# Side-chain changes in a nanobody against a BrnT family toxin

Target, a bacterial BrnT family toxin: MAKHHVTCHEARQVLLSGPGIRFAEKGYTEGENVYAAFGQTPGGRYLAVFFIYKQTLKTAVIISARDMSDKERNAYGRK

Starting nanobody, numbered sequentially along the chain: QVQLVETGGGLVQPGGSLRLSCTASGFSFDFYNMYWVRQAPGKGLEWLSEIDVDGSSTSYADSVKGRFTISRDNAKNTLYLQMNSLQPDDTAVYFCAKPRYAGMTPSFGNMYWGQGTQVTVSS

Here is the predicted structure of the unmutated complex.
Amino acid sequence: MAKHHVTCHEARQVLLSGPGIRFAEKGYTEGENVYAAFGQTPGGRYLAVFFIYKQTLKTAVIISARDMSDKERNAYGRK
Amino acid sequence: QVQLVETGGGLVQPGGSLRLSCTASGFSFDFYNMYWVRQAPGKGLEWLSEIDVDGSSTSYADSVKGRFTISRDNAKNTLYLQMNSLQPDDTAVYFCAKPRYAGMTPSFGNMYWGQGTQVTVSS
């Protein structure tokens, strides 16, 4: 199955853009939940970027990214 | 913590039907593709079906195509597998599976699993 690969650069661009953030998954370690950042790259891609926020270190670690679904894109556009 | 609970298995005669359900918790269900996998007695894991985050795209292993239908209800955090025209070879433990990482190619080593539900097809 061929999909458009999301580069680390594109994912970072979304995180730095002031994206919408939603909870995705409770982490193994207390205070290290997974979140999804919804945003658009300068190139026009609509992405969901998944990251762990390490609360004790106040850092974000990108773990994966994908294009938004149609429903997510529609919801994002109404903001 | 991620939890997946499969229900709906049982004993059925050849040609019969069953509907499996998987209730998910501990994560935002609508962010992840979801999968059905089975393990027949004495056999390895067999990937059966995939459904994308909003249910618009599905795929199936050749062994079940046309007989099994995957679906999801994101409002109820529930994944389904409708199994029709069941054959003795469909006897297995059926697992609901969630990938560890959204948007990445799944592998059996990077999945969360439920406890499974037994399906037995016998006359």

All structures and outcomes described here are computed predictions, not experimental measurements.

1. With S28T and F31T introduced in CDR1, the binder's predicted affinity falls sharply. Originally, S28 hydrogen-bonds to the backbone of target F23 and A24, while F31 rests against target R22, A24, A36, F38 and F50. The mutant cannot be placed reliably. Threonine may be too small and polar for that largely hydrophobic patch, but neither change is isolated. The starting design remains the incumbent, the best so far and the parent of the next mutant.

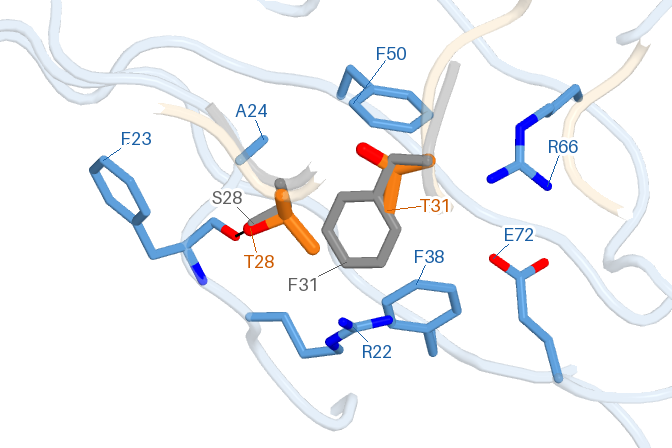
S28T and F31T near target F23, A24, F38 and F50, with old side chains gray, new ones orange and target residues blue. Here and below, any dashes link polar atoms that lie close in one sampled model; only those that persist from model to model count as bonds in the text.

2. Relative to the incumbent, D30E with G103A seems to leave predicted complex formation about the same. The longer E30 forms a salt bridge with target R22, and A103 in CDR3 meets target R66. The backbone hydrogen bond from binder G26 to target K26 disappears, so gains and losses may cancel. Neither change is kept.

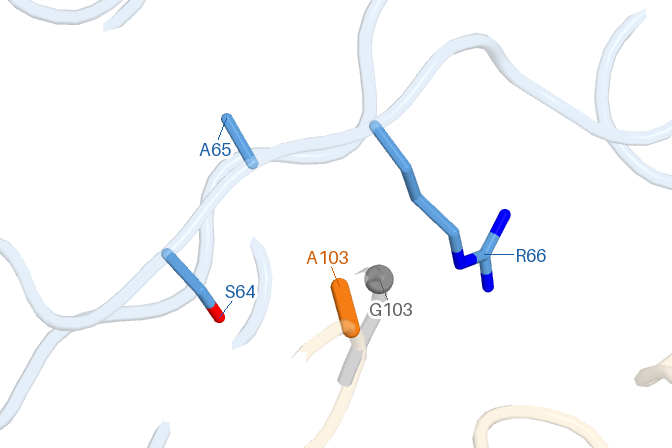
G103A beside target S64, A65 and R66.

3. The mutant carrying R100A and M104S is predicted to associate about as readily as the incumbent. Both original CDR3 residues only graze the target, R100 at E25 and Y28, and M104 at S64, which may explain why shortening them matters little. The incumbent stands.

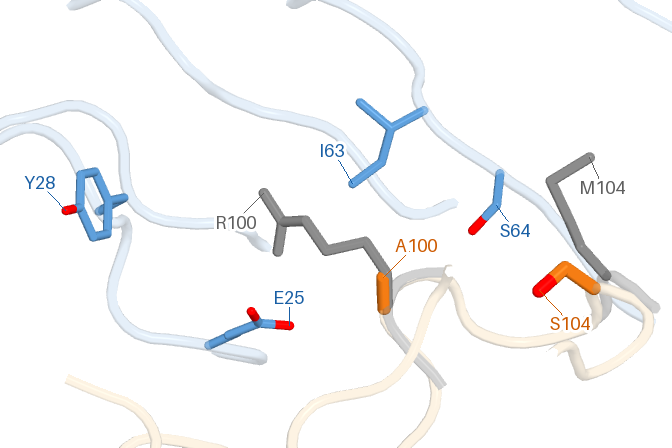
R100A and M104S with target E25, Y28 and S64.

4. For the F31L mutant, predicted affinity rises relative to the incumbent. Leucine gives up target A36 but retains R22, A24, F38 and F50, along with the backbone hydrogen bond to target R66. Binder D30 also gains a salt bridge with target R22. A smaller hydrophobic residue may fit this patch better; the bridge alone is a doubtful explanation, since a similar one brings no net gain in mutant 2. F31L is carried forward.

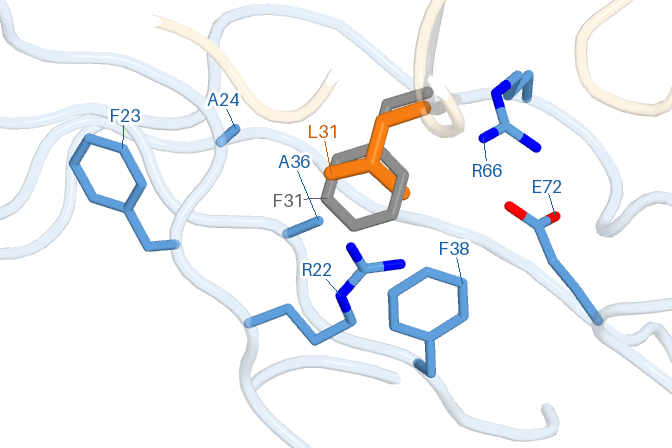
F31L among target R22, A24, A36 and F38.

5. With D30W and L31D introduced, modelled affinity drops steeply. No dependable bound structure emerges. Tryptophan lacks the charge to pair with target R22, and aspartate is probably costly to bury against target F38 and F50, where it would have to shed water. Both changes are discarded.

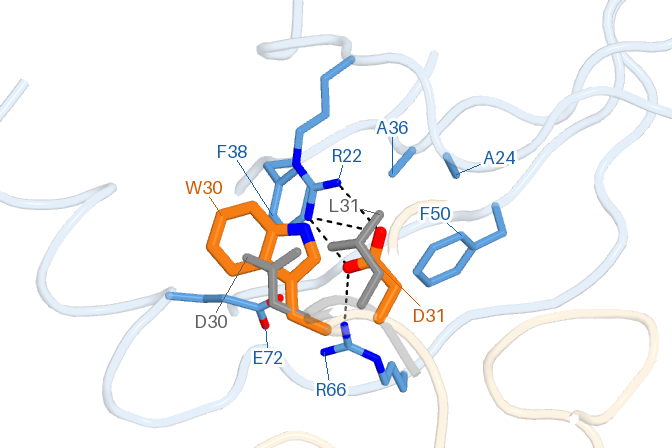
D30W and L31D near target R22, F38 and F50.

6. Relative to the incumbent, D30Y with Y32T is predicted to strongly disfavor complex formation. Y30 loses the salt bridge to target R22, and T32 loses tyrosine's packing against target A24 and hydrogen bond to E25. Binder Y112 also loses its bond to E25. New hydrogen bonds from binder S28 and D54 apparently cannot compensate, and the pair is dropped.

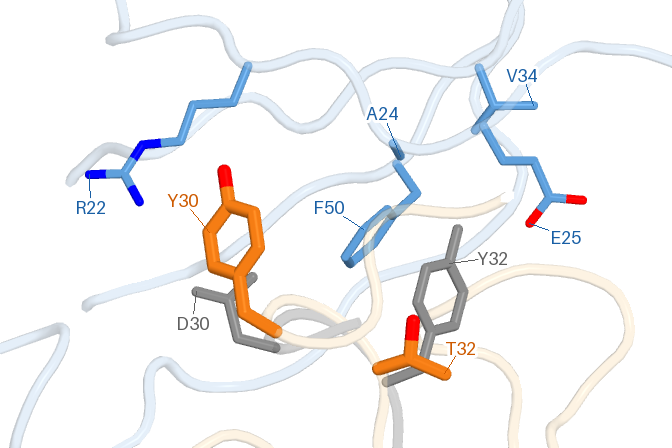
D30Y and Y32T with target R22, A24 and E25.

7. The mutant carrying Y32R and R100L is expected to associate far less readily than the incumbent. Arginine at 32 might seem a good partner for target E25, but it may be a poor substitute for the ring lying against target A24. The mutant's placement is too uncertain to confirm this or to exclude an effect of R100L. Neither is retained.

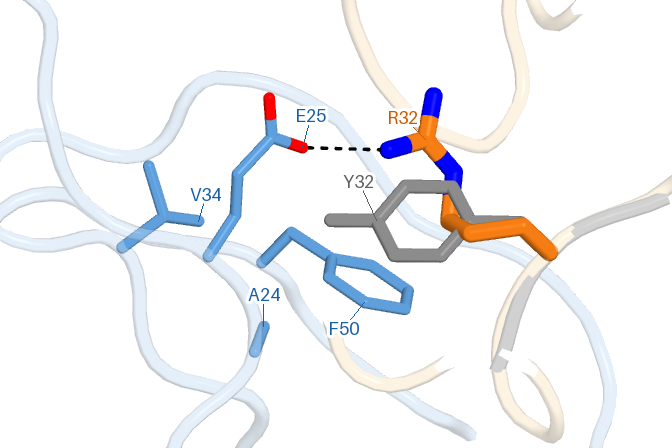
Y32R near target A24, E25 and V34.

8. For the mutant with S28N and V53I, computed affinity falls below the incumbent's. N28 preserves the hydrogen bonds to the target backbone but no longer nestles against A24, and binder L31 loses contact with target R22. These losses may outweigh the new packing of I53, in CDR2, against target S69 and E72. The incumbent is unchanged.

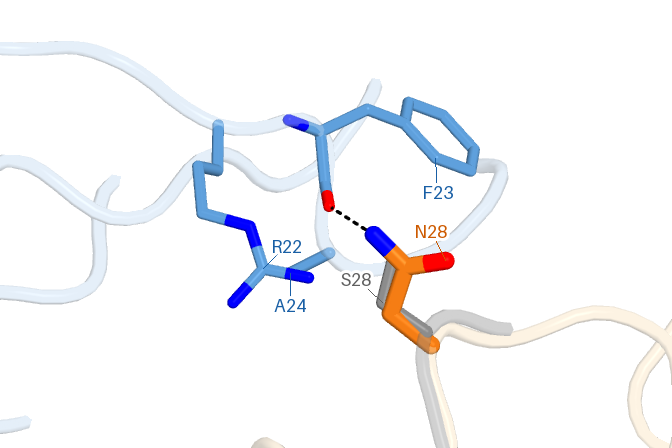
S28N beside target R22, F23 and A24.

9. With P106L introduced in CDR3, predicted affinity declines. Neither residue makes lasting contact with the target, so the contacts do not explain the result. Proline restricts the backbone and may help shape the loop. It stays.

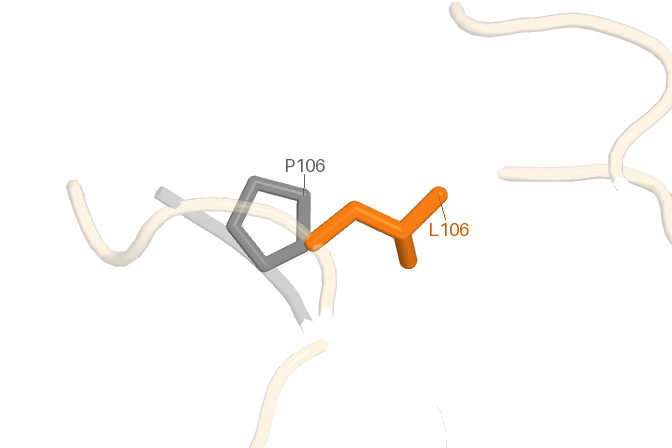
P106L, with no target residue close enough to be drawn.

10. Relative to the incumbent, A102S with M104L is predicted to favor complex formation. S102 keeps alanine's contact with target F50 and backbone hydrogen bond to target S64, and adds a hydrogen bond to target R66. L104 lies against S64 as methionine does. The added hydroxyl is a plausible source of the gain, although the two CDR3 changes are not separated. Both join the incumbent.

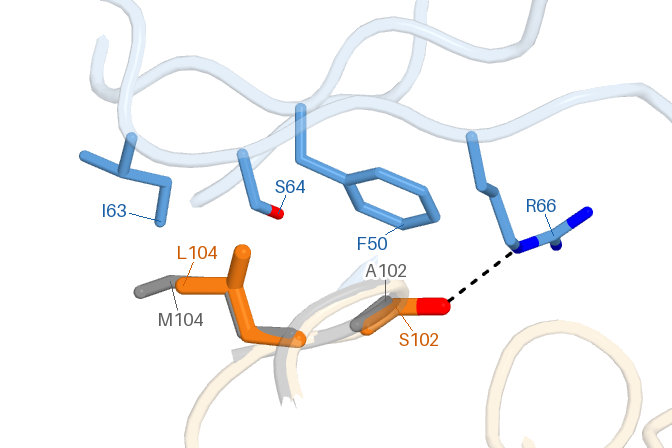
A102S and M104L with target F50, S64 and R66.

11. The S28V mutant is predicted to associate less readily than the incumbent. Valine touches target F23 and A24 but has no hydroxyl to bond with the F23 backbone. Binder V2 and F27 also lose contact with target E25, and binder G26 loses its bond to target K26. This suggests that serine helps align CDR1 with the target strand, and S28 is retained.

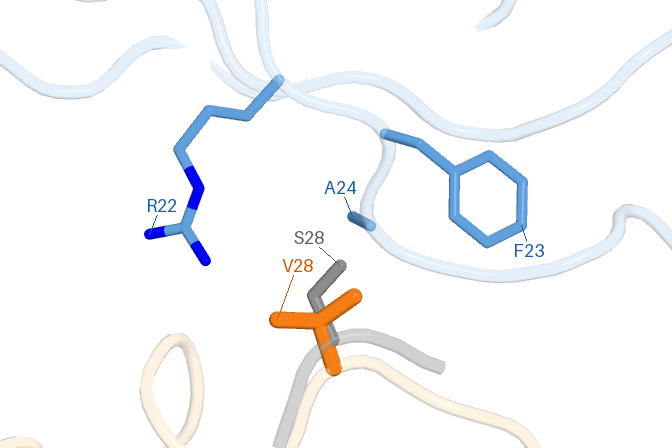
S28V alongside target R22, F23 and A24.

12. For the mutant with F27Y and S56D, modelled affinity rises above the incumbent's. Y27 leans on target E25 as phenylalanine does. D56, in CDR2, sits near target D70, normally an unfavorable pairing of like charges. However, binder D54 gains hydrogen bonds to target S69 and the backbone of D70 and K71, so the benefit may be indirect. Neither change can be credited alone, and both are carried forward.

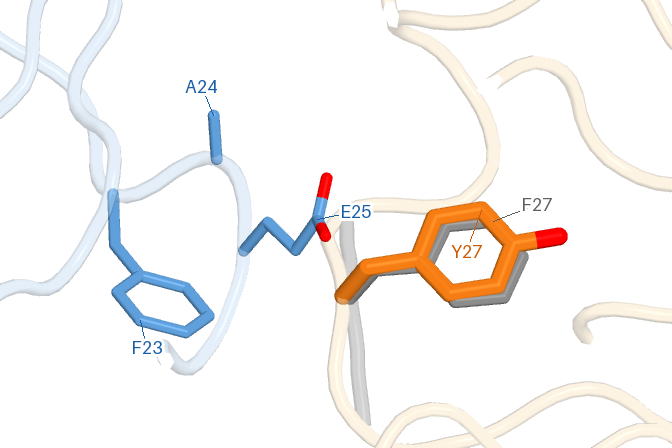
F27Y near target F23, A24 and E25.

13. With L31F and S102A introduced, predicted affinity falls. Phenylalanine regains target A36, but the bridge from binder D30 to target R22 disappears, and alanine cannot make serine's hydrogen bond to target R66. This double reversion agrees with mutants 4 and 10 without apportioning the effect. L31 and S102 stay.

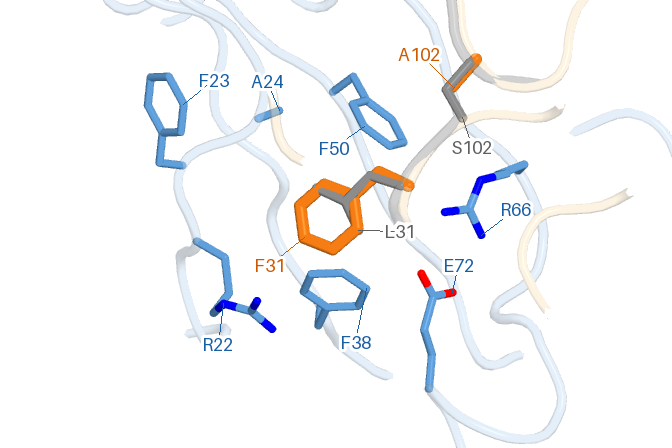
L31F and S102A among target R22, F38, F50 and R66.

14. Relative to the incumbent, S28W is expected to strongly disfavor complex formation. Tryptophan forfeits the hydrogen bond to target F23 and settles against target R22, which loses its contacts with binder D30 and L31. The bulky ring appears to disrupt its neighbors' interactions, and the change is rejected.

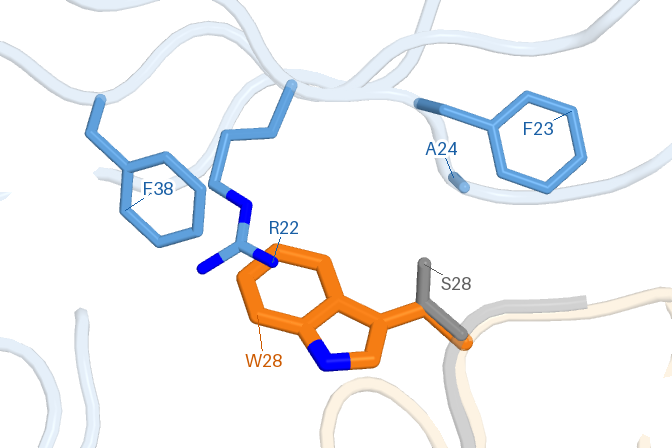
S28W with target R22, F23 and A24.

15. The S102Q mutant is predicted to associate much less readily than the incumbent. Glutamine touches target F50 and R66 but loses the hydrogen bond to R66, while binder L104 comes away from target S64. Polarity alone seems insufficient, and the longer side chain probably fits poorly. Serine is kept.

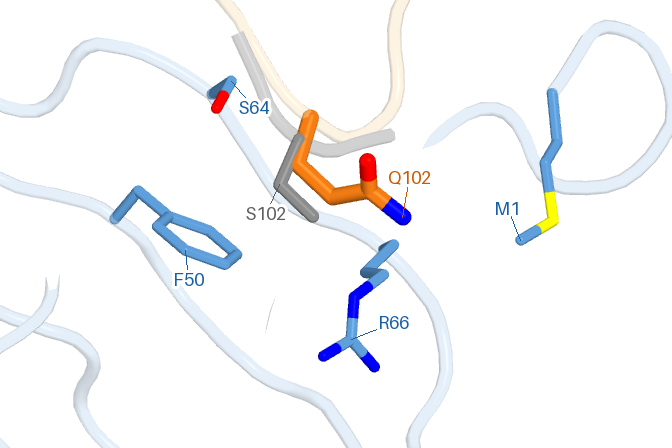
S102Q near target F50, S64 and R66.

16. For the mutant with Y27M and D30S, computed affinity falls relative to the incumbent. M27 still contacts target E25, but binder Y112 loses its hydrogen bond to that residue, and neutral S30 cannot form a salt bridge with target R22. Either loss could contribute, and neither change is adopted.

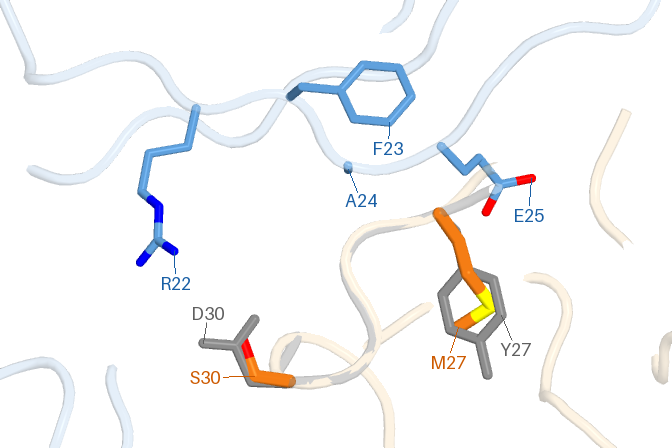
Y27M and D30S beside target R22 and E25.

17. With L31Y and L104W introduced, predicted affinity decreases. Like phenylalanine, Y31 reaches target A36 while binder D30 loses its bridge to target R22, suggesting that a ring here disturbs that pairing. W104 maintains contact with target S64, though its bulk may also carry a cost. The incumbent stands.

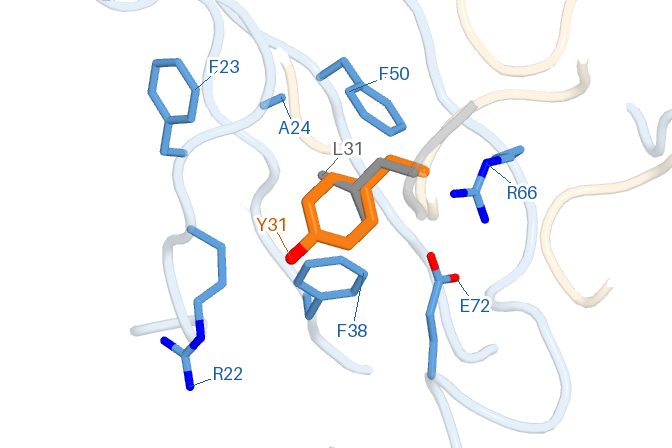
L31Y among target R22, A24, F38 and F50.

18. Relative to the incumbent, S28D with R100K is predicted to disfavor complex formation. D28 takes over the salt bridge to target R22 from binder D30 and loses the hydrogen bond to target F23. K100, like arginine, only brushes target E25. Trading one bridge for another probably fails to repay the lost bond, and both changes are set aside.

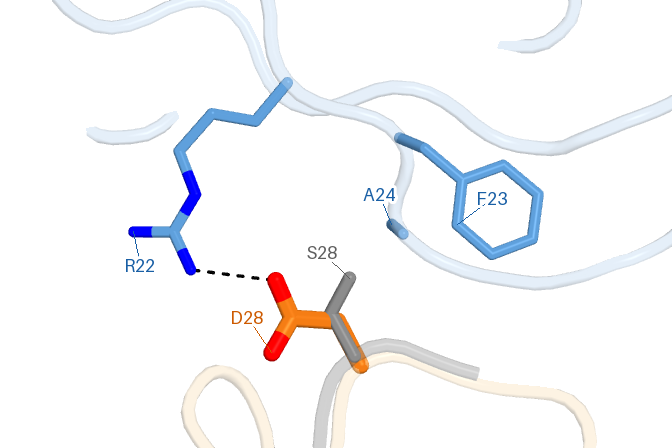
S28D next to target R22, F23 and A24.

19. The mutant carrying D54H and R100Y is expected to associate less readily than the incumbent. H54 still bonds to target S69 and touches K71, but loses the hydrogen bonds to the backbone of target D70 and K71. A carboxylate is well suited to accepting such bonds, which may explain the decline, although the peripheral Y100 could contribute. Neither change is kept.

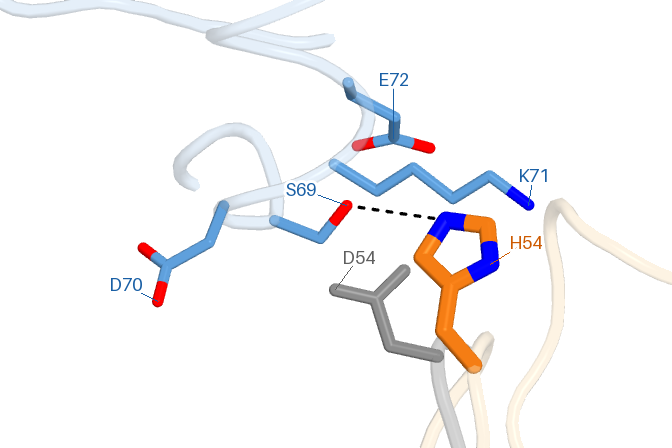
D54H with target S69, D70 and K71.

The best design overall carries F27Y, F31L, S56D, A102S and M104L. Its interface is modelled with confidence, and it is predicted to bind far better than the starting nanobody.

Its sequence is: QVQLVETGGGLVQPGGSLRLSCTASGYSFDLYNMYWVRQAPGKGLEWLSEIDVDGDSTSYADSVKGRFTISRDNAKNTLYLQMNSLQPDDTAVYFCAKPRYSGLTPSFGNMYWGQGTQVTVSS

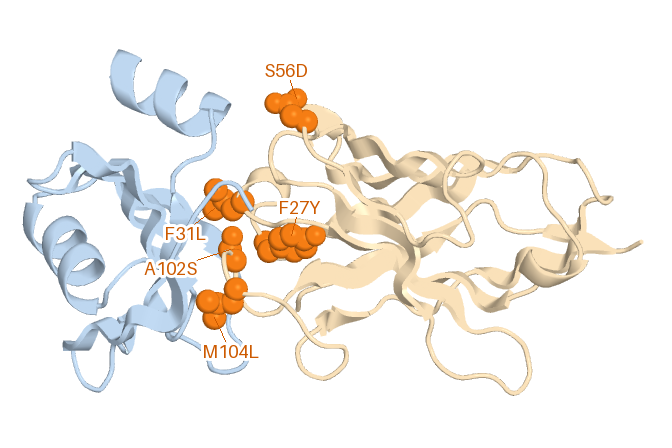
The whole final complex, with the target pale blue, the binder pale orange and the side chains that differ from the start as orange spheres.

The predictions favor a binder that lays CDR1 along the target strand from R22 to E25. Binder position 28 does best with serine, which is small and can hydrogen-bond to that strand's backbone. Position 31 favors leucine against target F38 and F50, with an acidic residue at 30 to pair with target R22. Target E25 is held by binder Y27, Y32, K98 and Y112, although their individual contributions are not isolated.

Along target S64 to K71, the predictions favor short polar side chains on the binder: serine at 102 for target R66, and aspartate at 54 for target S69 and the adjoining backbone. Binder Y101 and L104 supply packing against target I63 and S64. Y27, D56 and L104 are supported only as members of paired changes.

The predictions argue against hydrophobic or bulky residues at binder position 28, a long side chain at 102, and aromatic rings in place of L31. Paired changes also warn against small polar or acidic residues at 31 and against giving up Y32 or the charge at 30. Proline at 106 is preferred to leucine even though it makes no steady contact with the target.